User: What is the target, and where does the binder sit?

Reply: It is ribonuclease P protein component 1 from Thermoprotei, possibly just one domain. The site spans strands, loops and a short helical stretch, mixing hydrophobic and polar side chains. All structures and outcomes here are computed, not measured in an assay.

User: Here is the target: MRYSRRNLKCHELVGLEVTVLDHSSKSFAGIYGRVVWETKNMLIIEREGREVMVPKLYGRFSFKLPSGDTVVIEGREVLGRPEERPRMCR

And the starting 84-residue minibinder: DEKAEKIVIKLIALMQEALERIREKGNKKKAKEVKKLQRELVSVFDKIDDGDESYKEDLEKVVKKIESMKDPGVDIKEVKKVVQ

A model of the two together, with the target as the first chain:
Amino acid sequence: MRYSRRNLKCHELVGLEVTVLDHSSKSFAGIYGRVVWETKNMLIIEREGREVMVPKLYGRFSFKLPSGDTVVIEGREVLGRPEERPRMCR
Amino acid sequence: DEKAEKIVIKLIALMQEALERIREKGNKKKAKEVKKLQRELVSVFDKIDDGDESYKEDLEKVVKKIESMKDPGVDIKEVKKVVQ
């Protein structure tokens, strides 16, 4: 299944470039890197050779798709374990 | 509970700031200690989301560990303010 704005929540996010556009805790805003892991509630973003844990909830994220397009999505839309979330899609 | 989630998110953010300061000073042992506390906070957050009320006891324990830690890389007053 190709990545798109409509189906991003159906894909594992590991490997995508991400920017934290906004968050309830402002120290997370502006973080840019690559998703190296995710849990139900967290994105683990690698930046400058280090991993940062960023909660999905109350965050707004920009993901760069393999196509080169970017998608802005609220973190609540990608809650859930990556092995569970995709199976709820076609 | 949205209030509890935001408290724990702020604590996770404070621990991330602490890690950055500690790593700049090169104290790898302290960095591992603070990272462990951050992971415990993530577990607390997962319990809140799961509706597991035992999170309250776990949160209290983690906060006490942070408040008692020597050179935690964060101002303890900020930690206390977050958990009020």
């Amino acid at each position: 299944m190709r990545y798109s704005r409509r189906n991003l929540k159906c894909h594992e996010l590991v490997g995508l470039e991400v920017t934290v556009l906004d968050h309830s805790s402002k120290s997370f805003a502006g973080i840019y890197g690559r998703v190296v892991w995710e849990t139900k509630n967290m994105l683990i973003i690698e930046r400058e050779g280090r991993e940062v844990m960023v909660p999905k909830l109350y965050g707004r994220f920009s993901f760069k798709l393999p196509s080169g397009d970017t998608v802005v999505i609220e973190g609540r839309e990608v809650l859930g374990r990556p092995e569970e979330r995709p199976r709820m899609c076609r | 509970d949205e209030k509890a989630e935001k408290i724990v998110i702020k604590l996770i953010a404070l621990m991330q700031e602490a890690l950055e300061r500690i790593r700049e000073k090169g104290n790898k042992k302290k960095a591992k200690e603070v990272k462990k506390l951050q992971r415990e906070l993530v577990s607390v957050f997962d319990k809140i989301d799961d509706g597991d009320e035992s999170y309250k006891e776990d949160l209290e324990k983690v906060v006490k560990k942070i408040e008692s830690m020597k050179d935690p890389g964060v101002d303890i007053k900020e930690v206390k303010k977050v958990v009020q």

The first candidate changes the binder by K6L, K10E, R23N and K28E. Lys6 rests on target Tyr58 and Arg23 on target Arg50, while Lys10 and Lys28 have no steady contact. What would you expect for binding?

Reply: It probably strengthens, making this the best design so far. Leu6 keeps the Tyr58 contact, Glu10 hydrogen-bonds to target Ser25, and Asn23 meets Arg50 without a like charge. Shedding positive charge may suit this arginine-rich target, though no single change can be credited.

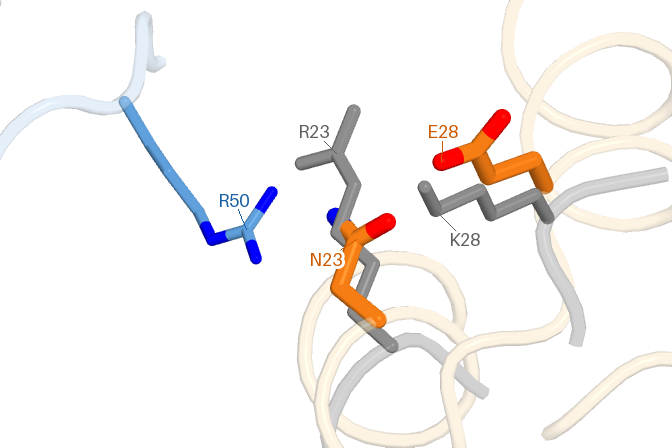
R23N and K28E with target Arg50; old side chains are gray, new ones orange and target residues blue. Dashes in these pictures mark polar contacts in a single prediction; the text counts only contacts that most of the models share.

User: Building on that, what is the predicted net effect of Q16N and N23Q? Gln16 lies against target Val52, Asn23 against target Arg50.

Reply: No net effect, so neither is kept. Asn16 adds a hydrogen bond to the backbone of target Met53, but Gln23 only grazes Arg50, and binder Glu17 loses target Ser27. Gains and losses may cancel.

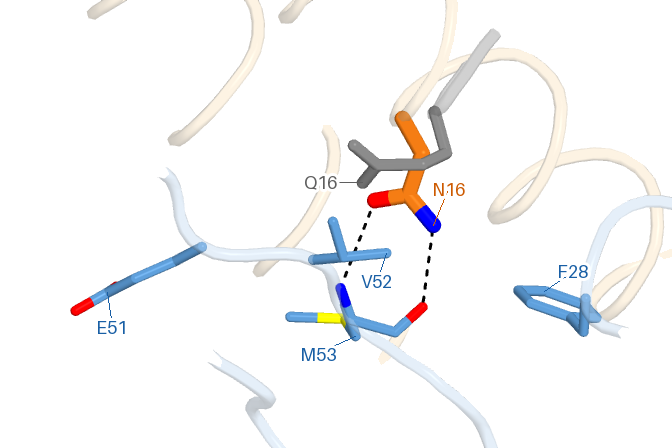
Q16N with target Phe28, Val52 and Met53.

User: Could E2S and E5M cost some grip? Both glutamates touch target Tyr58, Glu5 through a hydrogen bond.

Reply: No, the modelled grip stays as before, and the pair is set aside. Ser2 just brushes Tyr58 and Met5 brushes target Leu57, suggesting the glutamates' contacts contribute little.

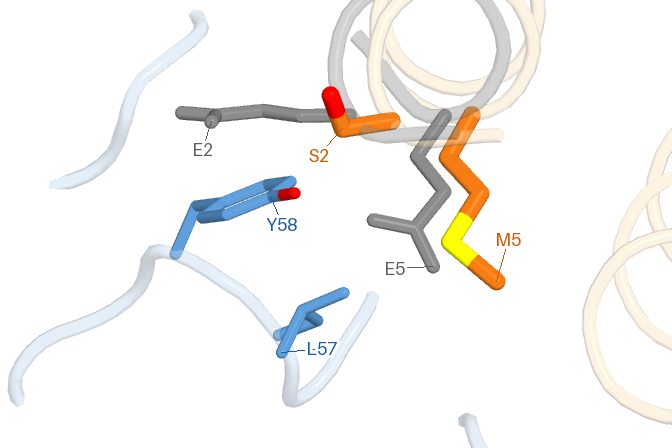
E5M and E2S with target Leu57 and Tyr58.

User: Would N23E with Y55W make a stronger or weaker binder? Asn23 touches target Arg50; Tyr55, in the binder's third helix, has no steady contact.

Reply: Neither; predicted binding is comparable, so both are dropped. Glu23 forms a salt bridge with Arg50, and Trp55 stays off the target. Competition from water may limit that bridge's worth.

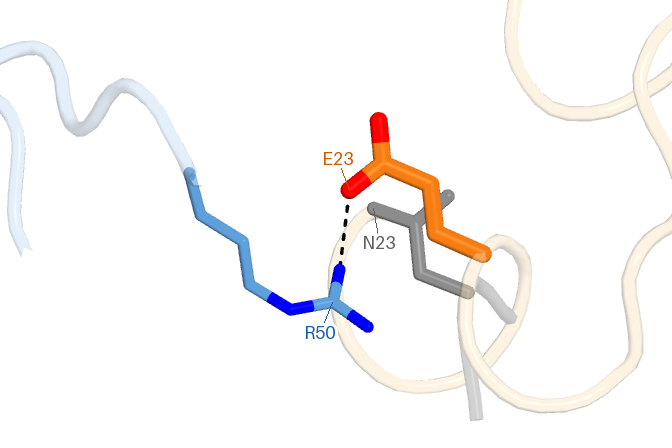
N23E with target Arg50.

User: What would you expect from L6E and N23R? Leu6 sits on target Tyr58, Asn23 on target Arg50.

Reply: Probably much weaker binding, so they are discarded. Glu6 scarcely reaches Tyr58, Arg23 puts like charges together again, and binder Glu17 loses its hydrogen bond to target Ser27. Lost packing and repulsion may both contribute.

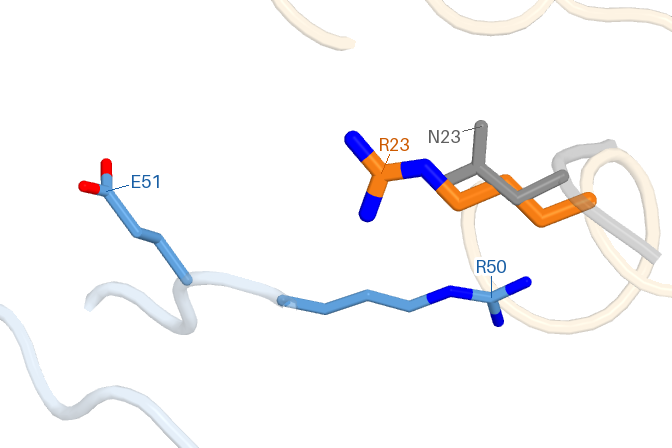
N23R with target Arg50 and Glu51.

User: What is the net effect of L6E, E10Q, I12L and D49L? On the target, Leu6 contacts Tyr58, Glu10 hydrogen-bonds to Ser25, Ile12 skims Phe28, Met42 and Met53, and Asp49 pairs with Lys40.

Reply: None is predicted, and none of the four is kept. Glu6 and Gln10 have no steady contact, while Leu12 settles on Met42 and Leu49 trades the salt bridge for target Asn41 and Leu57. New hydrophobic packing may offset the losses.

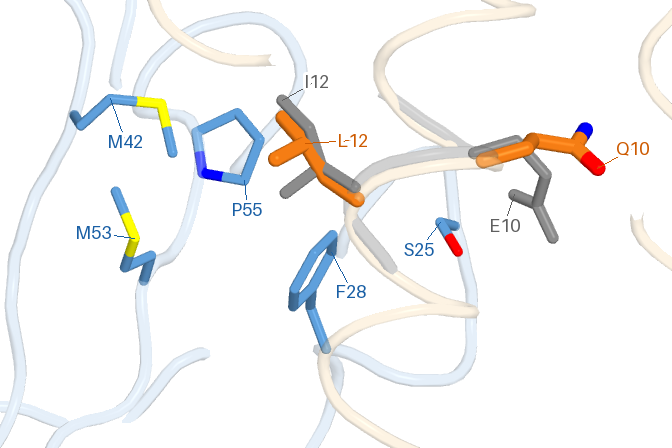
I12L and E10Q with target Ser25, Phe28 and Met42.

User: Could E10K and N23E loosen the grip? Glu10 bonds to target Ser25, and Asn23 leans on target Arg50.

Reply: Yes, the predicted grip loosens, so both are dropped. Lys10 loses Ser25, and this time Glu23 hardly meets Arg50. Since N23E was tolerated earlier, the lysine is the likelier cause.

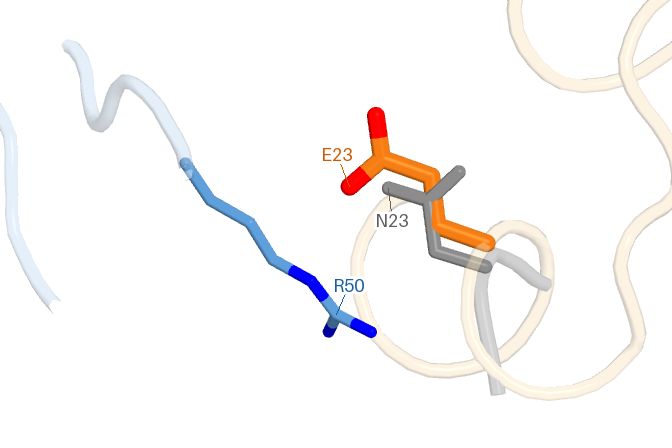
N23E with target Arg50.

User: Stronger or weaker with A13G and E17D? Ala13 touches target Phe28, and Glu17 rests on and hydrogen-bonds to target Ser27.

Reply: Stronger in the prediction, and this becomes the best design so far. Gly13 hydrogen-bonds to Ser27 through its backbone, and Asp17 retains a bond there. Binder Ile12 now packs against Phe28 and binder Lys35 bonds to target Glu51's backbone, although Glu10's bond to Ser25 and binder Phe45's contact with target Met42 go. Smaller side chains may let the first helix sit closer.

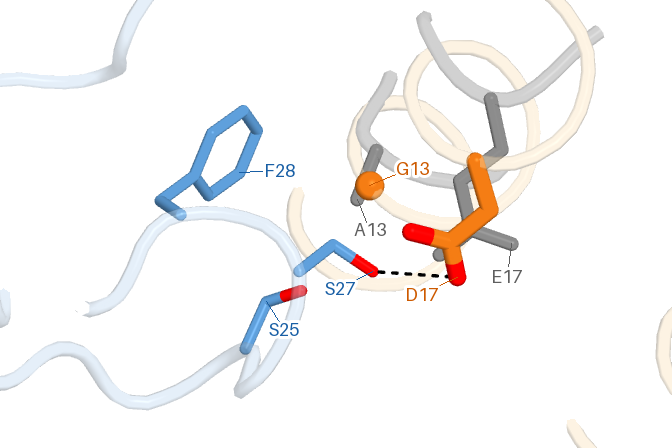
A13G and E17D with target Ser25, Ser27 and Phe28.

User: From that design, what would you expect of E10K and I12T? Glu10 now only brushes target Ser24 and Ser25, while Ile12 meets target Phe28.

Reply: Probably a large weakening, so neither stays. Lys10 has no steady contact, Thr12 still reaches Phe28, and binder Lys35 loses its backbone bond. Threonine offers the ring less hydrophobic surface, and the added positive charge may compound that.

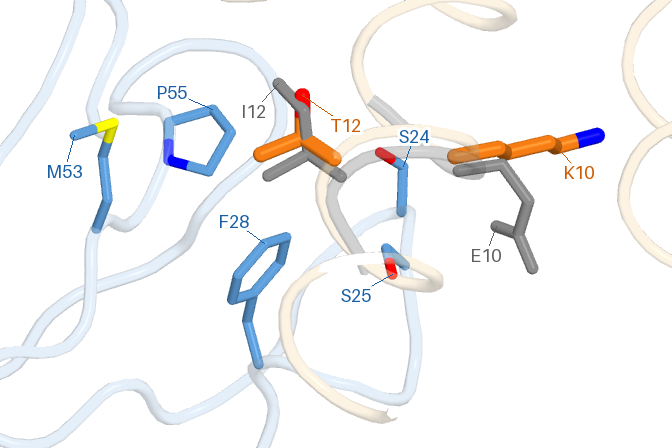
I12T and E10K with target Ser24, Ser25 and Phe28.

User: What is the net effect of D17E and N23R? Asp17 bonds to target Ser27, and Asn23 touches target Arg50.

Reply: No net effect is computed, so the design stands. Glu17 holds Ser27, binder Glu10 regains target Ser25, and Arg23 again sits near Arg50. That repulsion appears tolerable here, and the earlier gain may owe more to Gly13 than to Asp17.

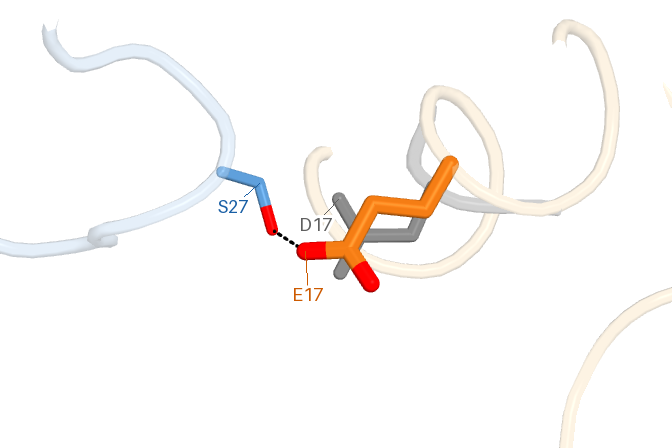
D17E with target Ser27.

User: Could I9M and E28L cost any grip? Ile9 nestles against target Pro55 and Tyr58; Glu28 has no steady contact.

Reply: Yes, the modelled grip loosens greatly, and both are discarded. Met9 keeps the same partners and Leu28 stays clear, but binder Ile12 loses target Phe28. Flexible methionine may seat the helix less well than branched isoleucine, though E28L could also matter.

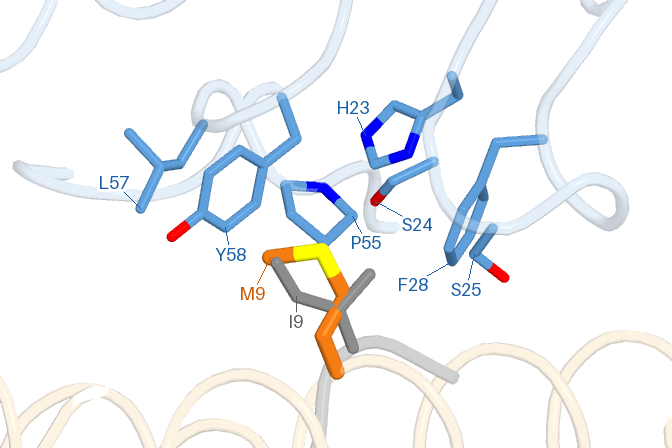
I9M with target Phe28, Pro55 and Tyr58.

User: Would L6R with F45N be stronger or weaker? Leu6 contacts target Tyr58, and Phe45 covers target Asn41 and Leu57.

Reply: Weaker, by prediction, so they are left out. Arg6 still lies on Tyr58, but Asn45 loses Leu57 and scarcely meets Asn41. Removing a large hydrophobic side chain is a plausible cause, as is the extra positive charge.

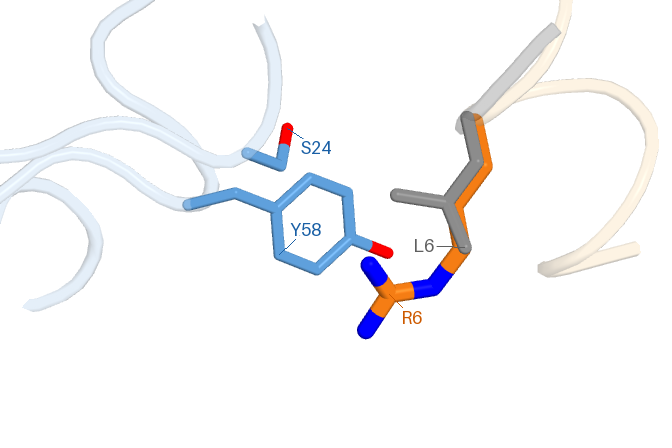
L6R with target Ser24 and Tyr58.

User: What would you expect from G13A and F45M? Gly13's backbone bonds to target Ser27, and Phe45 lies over target Asn41 and Leu57.

Reply: Probably weaker binding, so neither is kept. Met45 preserves both contacts, while Ala13 exchanges the Ser27 bond for target Phe28. Binder Ile12 shifts from Phe28 to target Met42, and binder Glu20 and Lys35 lose their links to target Arg47 and Glu51. The restored methyl group may push the helix away, though F45M could share the cost.

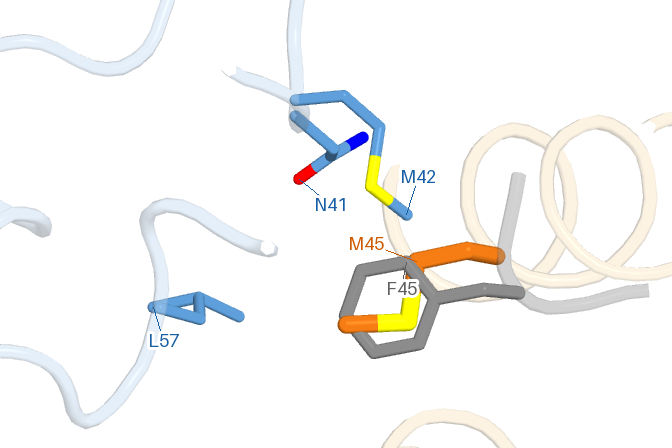
F45M with target Asn41, Met42 and Leu57.

User: What is the net effect of I12T and N23S? Ile12 rests on target Phe28, Asn23 on target Arg50.

Reply: A net loss in predicted binding, so both are dropped. Thr12 stays on Phe28, Ser23 only grazes Arg50, and binder Lys35 again loses its bond. Both candidates with Thr12 fall back, suggesting this spot prefers a hydrophobic side chain.

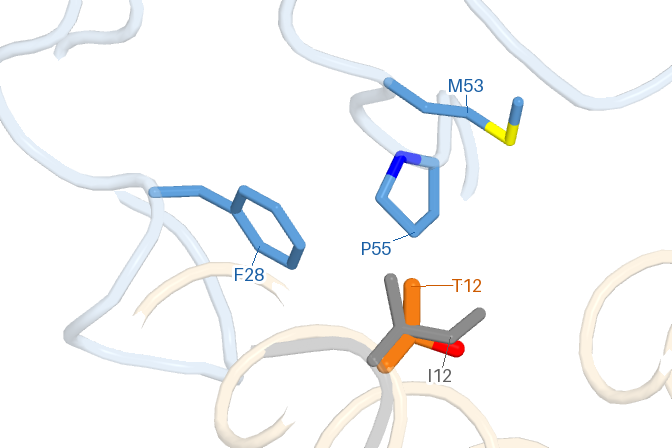
I12T with target Phe28, Met53 and Pro55.

User: Could I9F and R39V loosen the grip? Ile9 meets target Pro55 and Tyr58, and Arg39 meets target Met53.

Reply: Yes, the computed grip loosens sharply, and the pair is discarded. Val39 keeps Met53. Phe9 adds target Leu57 to its partners, while binder Phe45 loses it. The ring may crowd its neighbour, although R39V is not tested separately.

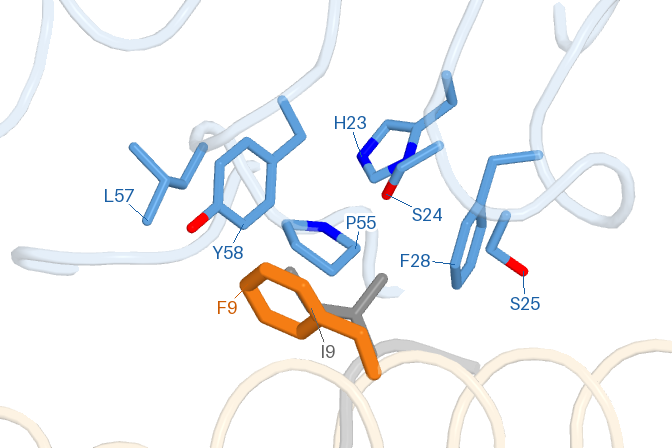
I9F with target Pro55, Leu57 and Tyr58.

User: Stronger or weaker with E10D, Q16Y, R39L and D46S? On the target, Glu10 skims Ser24 and Ser25, Gln16 touches Phe28 and Val52, Arg39 touches Met53, and Asp46 hydrogen-bonds to Asn41.

Reply: Neither; predicted binding is comparable, so the design stands. Tyr16 contacts target Ser27, Ile31 and Val52 and hydrogen-bonds to target Arg47. Asp10 and Leu39 resemble their predecessors in contacts, while Ser46 and binder Lys35 lose hydrogen bonds, perhaps cancelling the tyrosine's gains.

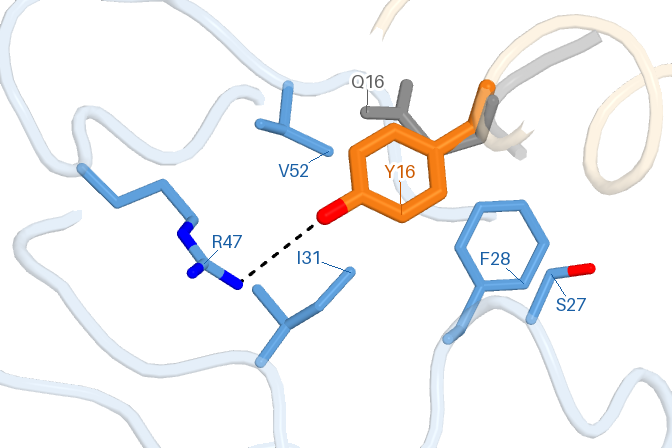
Q16Y with target Ser27, Ile31, Arg47 and Val52.

User: What would you expect of E2D and E5M? Glu2 brushes target Tyr58, and Glu5 hydrogen-bonds to it.

Reply: Probably no change in binding, so they are set aside. Asp2 takes over the hydrogen bond, while Met5 skims Tyr58 and target Leu57. This end of the helix again seems tolerant.

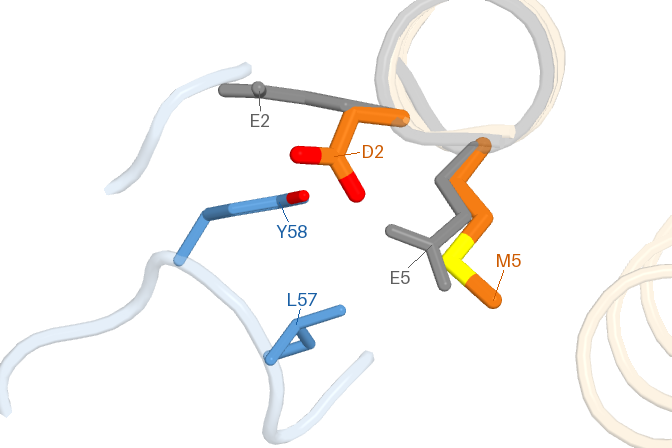
E5M and E2D with target Leu57 and Tyr58.

User: What is the net effect of D1N and D49M? Asp1 has no steady contact, and Asp49 forms a salt bridge with target Lys40.

Reply: A net gain in predicted binding, giving a new best design so far. Asn1 remains free, while Met49 gives up the bridge to pack against target Asn41, Leu57 and Leu79. Binder Phe45 adds target Met42 and Pro55, and binder Glu5 adds Leu57. Covering the leucines plausibly outweighs the ion pair, though D1N comes along too.

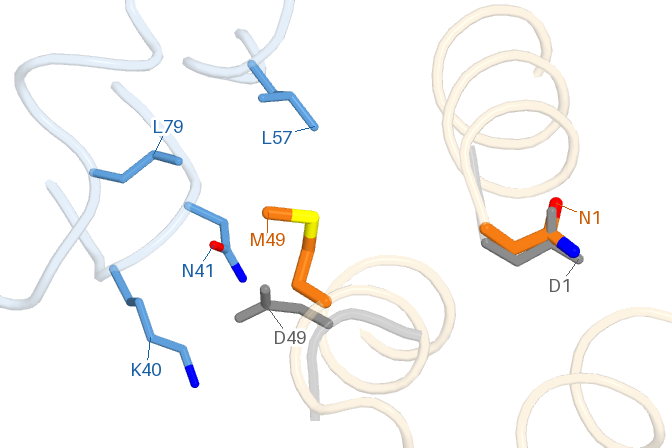
D49M and D1N with target Lys40, Asn41, Leu57 and Leu79.

User: From there, could Q16H and F45L cost some grip? Gln16 contacts target Val52, and Phe45 spans target Asn41, Met42, Pro55 and Leu57.

Reply: No, the modelled grip stays as before, and neither is kept. His16 adds target Ser27, Phe28 and Ile31, while Leu45 makes only glancing contacts and binder Glu20 loses its salt bridge to target Arg47. The histidine's wider reach may compensate.

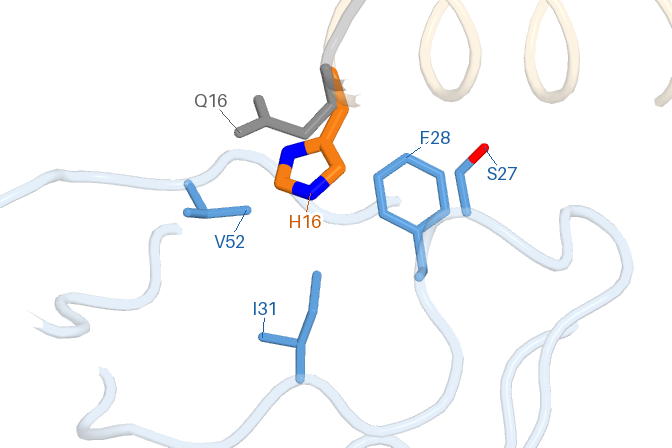
Q16H with target Ser27, Phe28, Ile31 and Val52.

User: Which design is best overall?

Reply: The one carrying D1N, K6L, K10E, A13G, E17D, R23N, K28E and D49M. It is predicted to bind far better than the start, with a confidently modelled interface.

Its sequence is: NEKAELIVIELIGLMQDALERINEKGNEKKAKEVKKLQRELVSVFDKIMDGDESYKEDLEKVVKKIESMKDPGVDIKEVKKVVQ

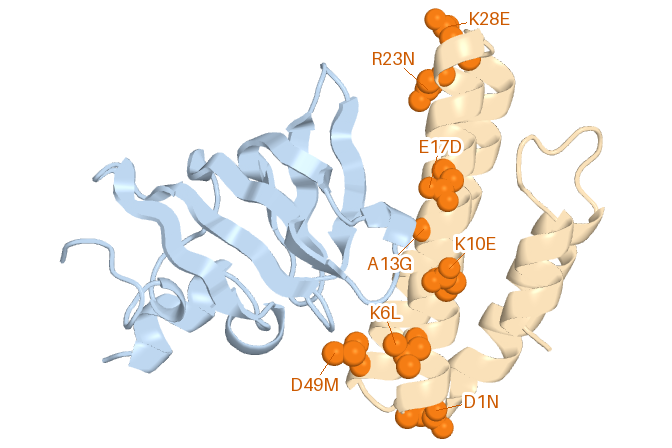
The final complex, with the target pale blue, the binder pale orange and side chains that differ from the start as orange spheres.

User: What does this target want from a binder?

Reply: Changes come in groups, so each preference is an inference. On the first helix, the predictions favor Leu6 against target Tyr58, Ile9 against target Pro55 and Tyr58, and a hydrophobic residue at 12 beside target Phe28. They favor glycine at 13, whose backbone reaches target Ser27, with either acid at 17.

On the second helix, they favor hydrophobic bulk, with Phe45 and Met49 covering the patch around target Met42, Leu57 and Leu79. Binder Glu20 and Asp50 supply salt bridges to target Arg47 and Lys40, while binder positions 2, 5, 16 and 23 appear more forgiving.

The predictions argue against methionine or phenylalanine at 9, lysine at 10, threonine at 12 and a small polar residue at 45. Overall, they favor close helix packing and covered hydrophobic surface over simply adding salt bridges.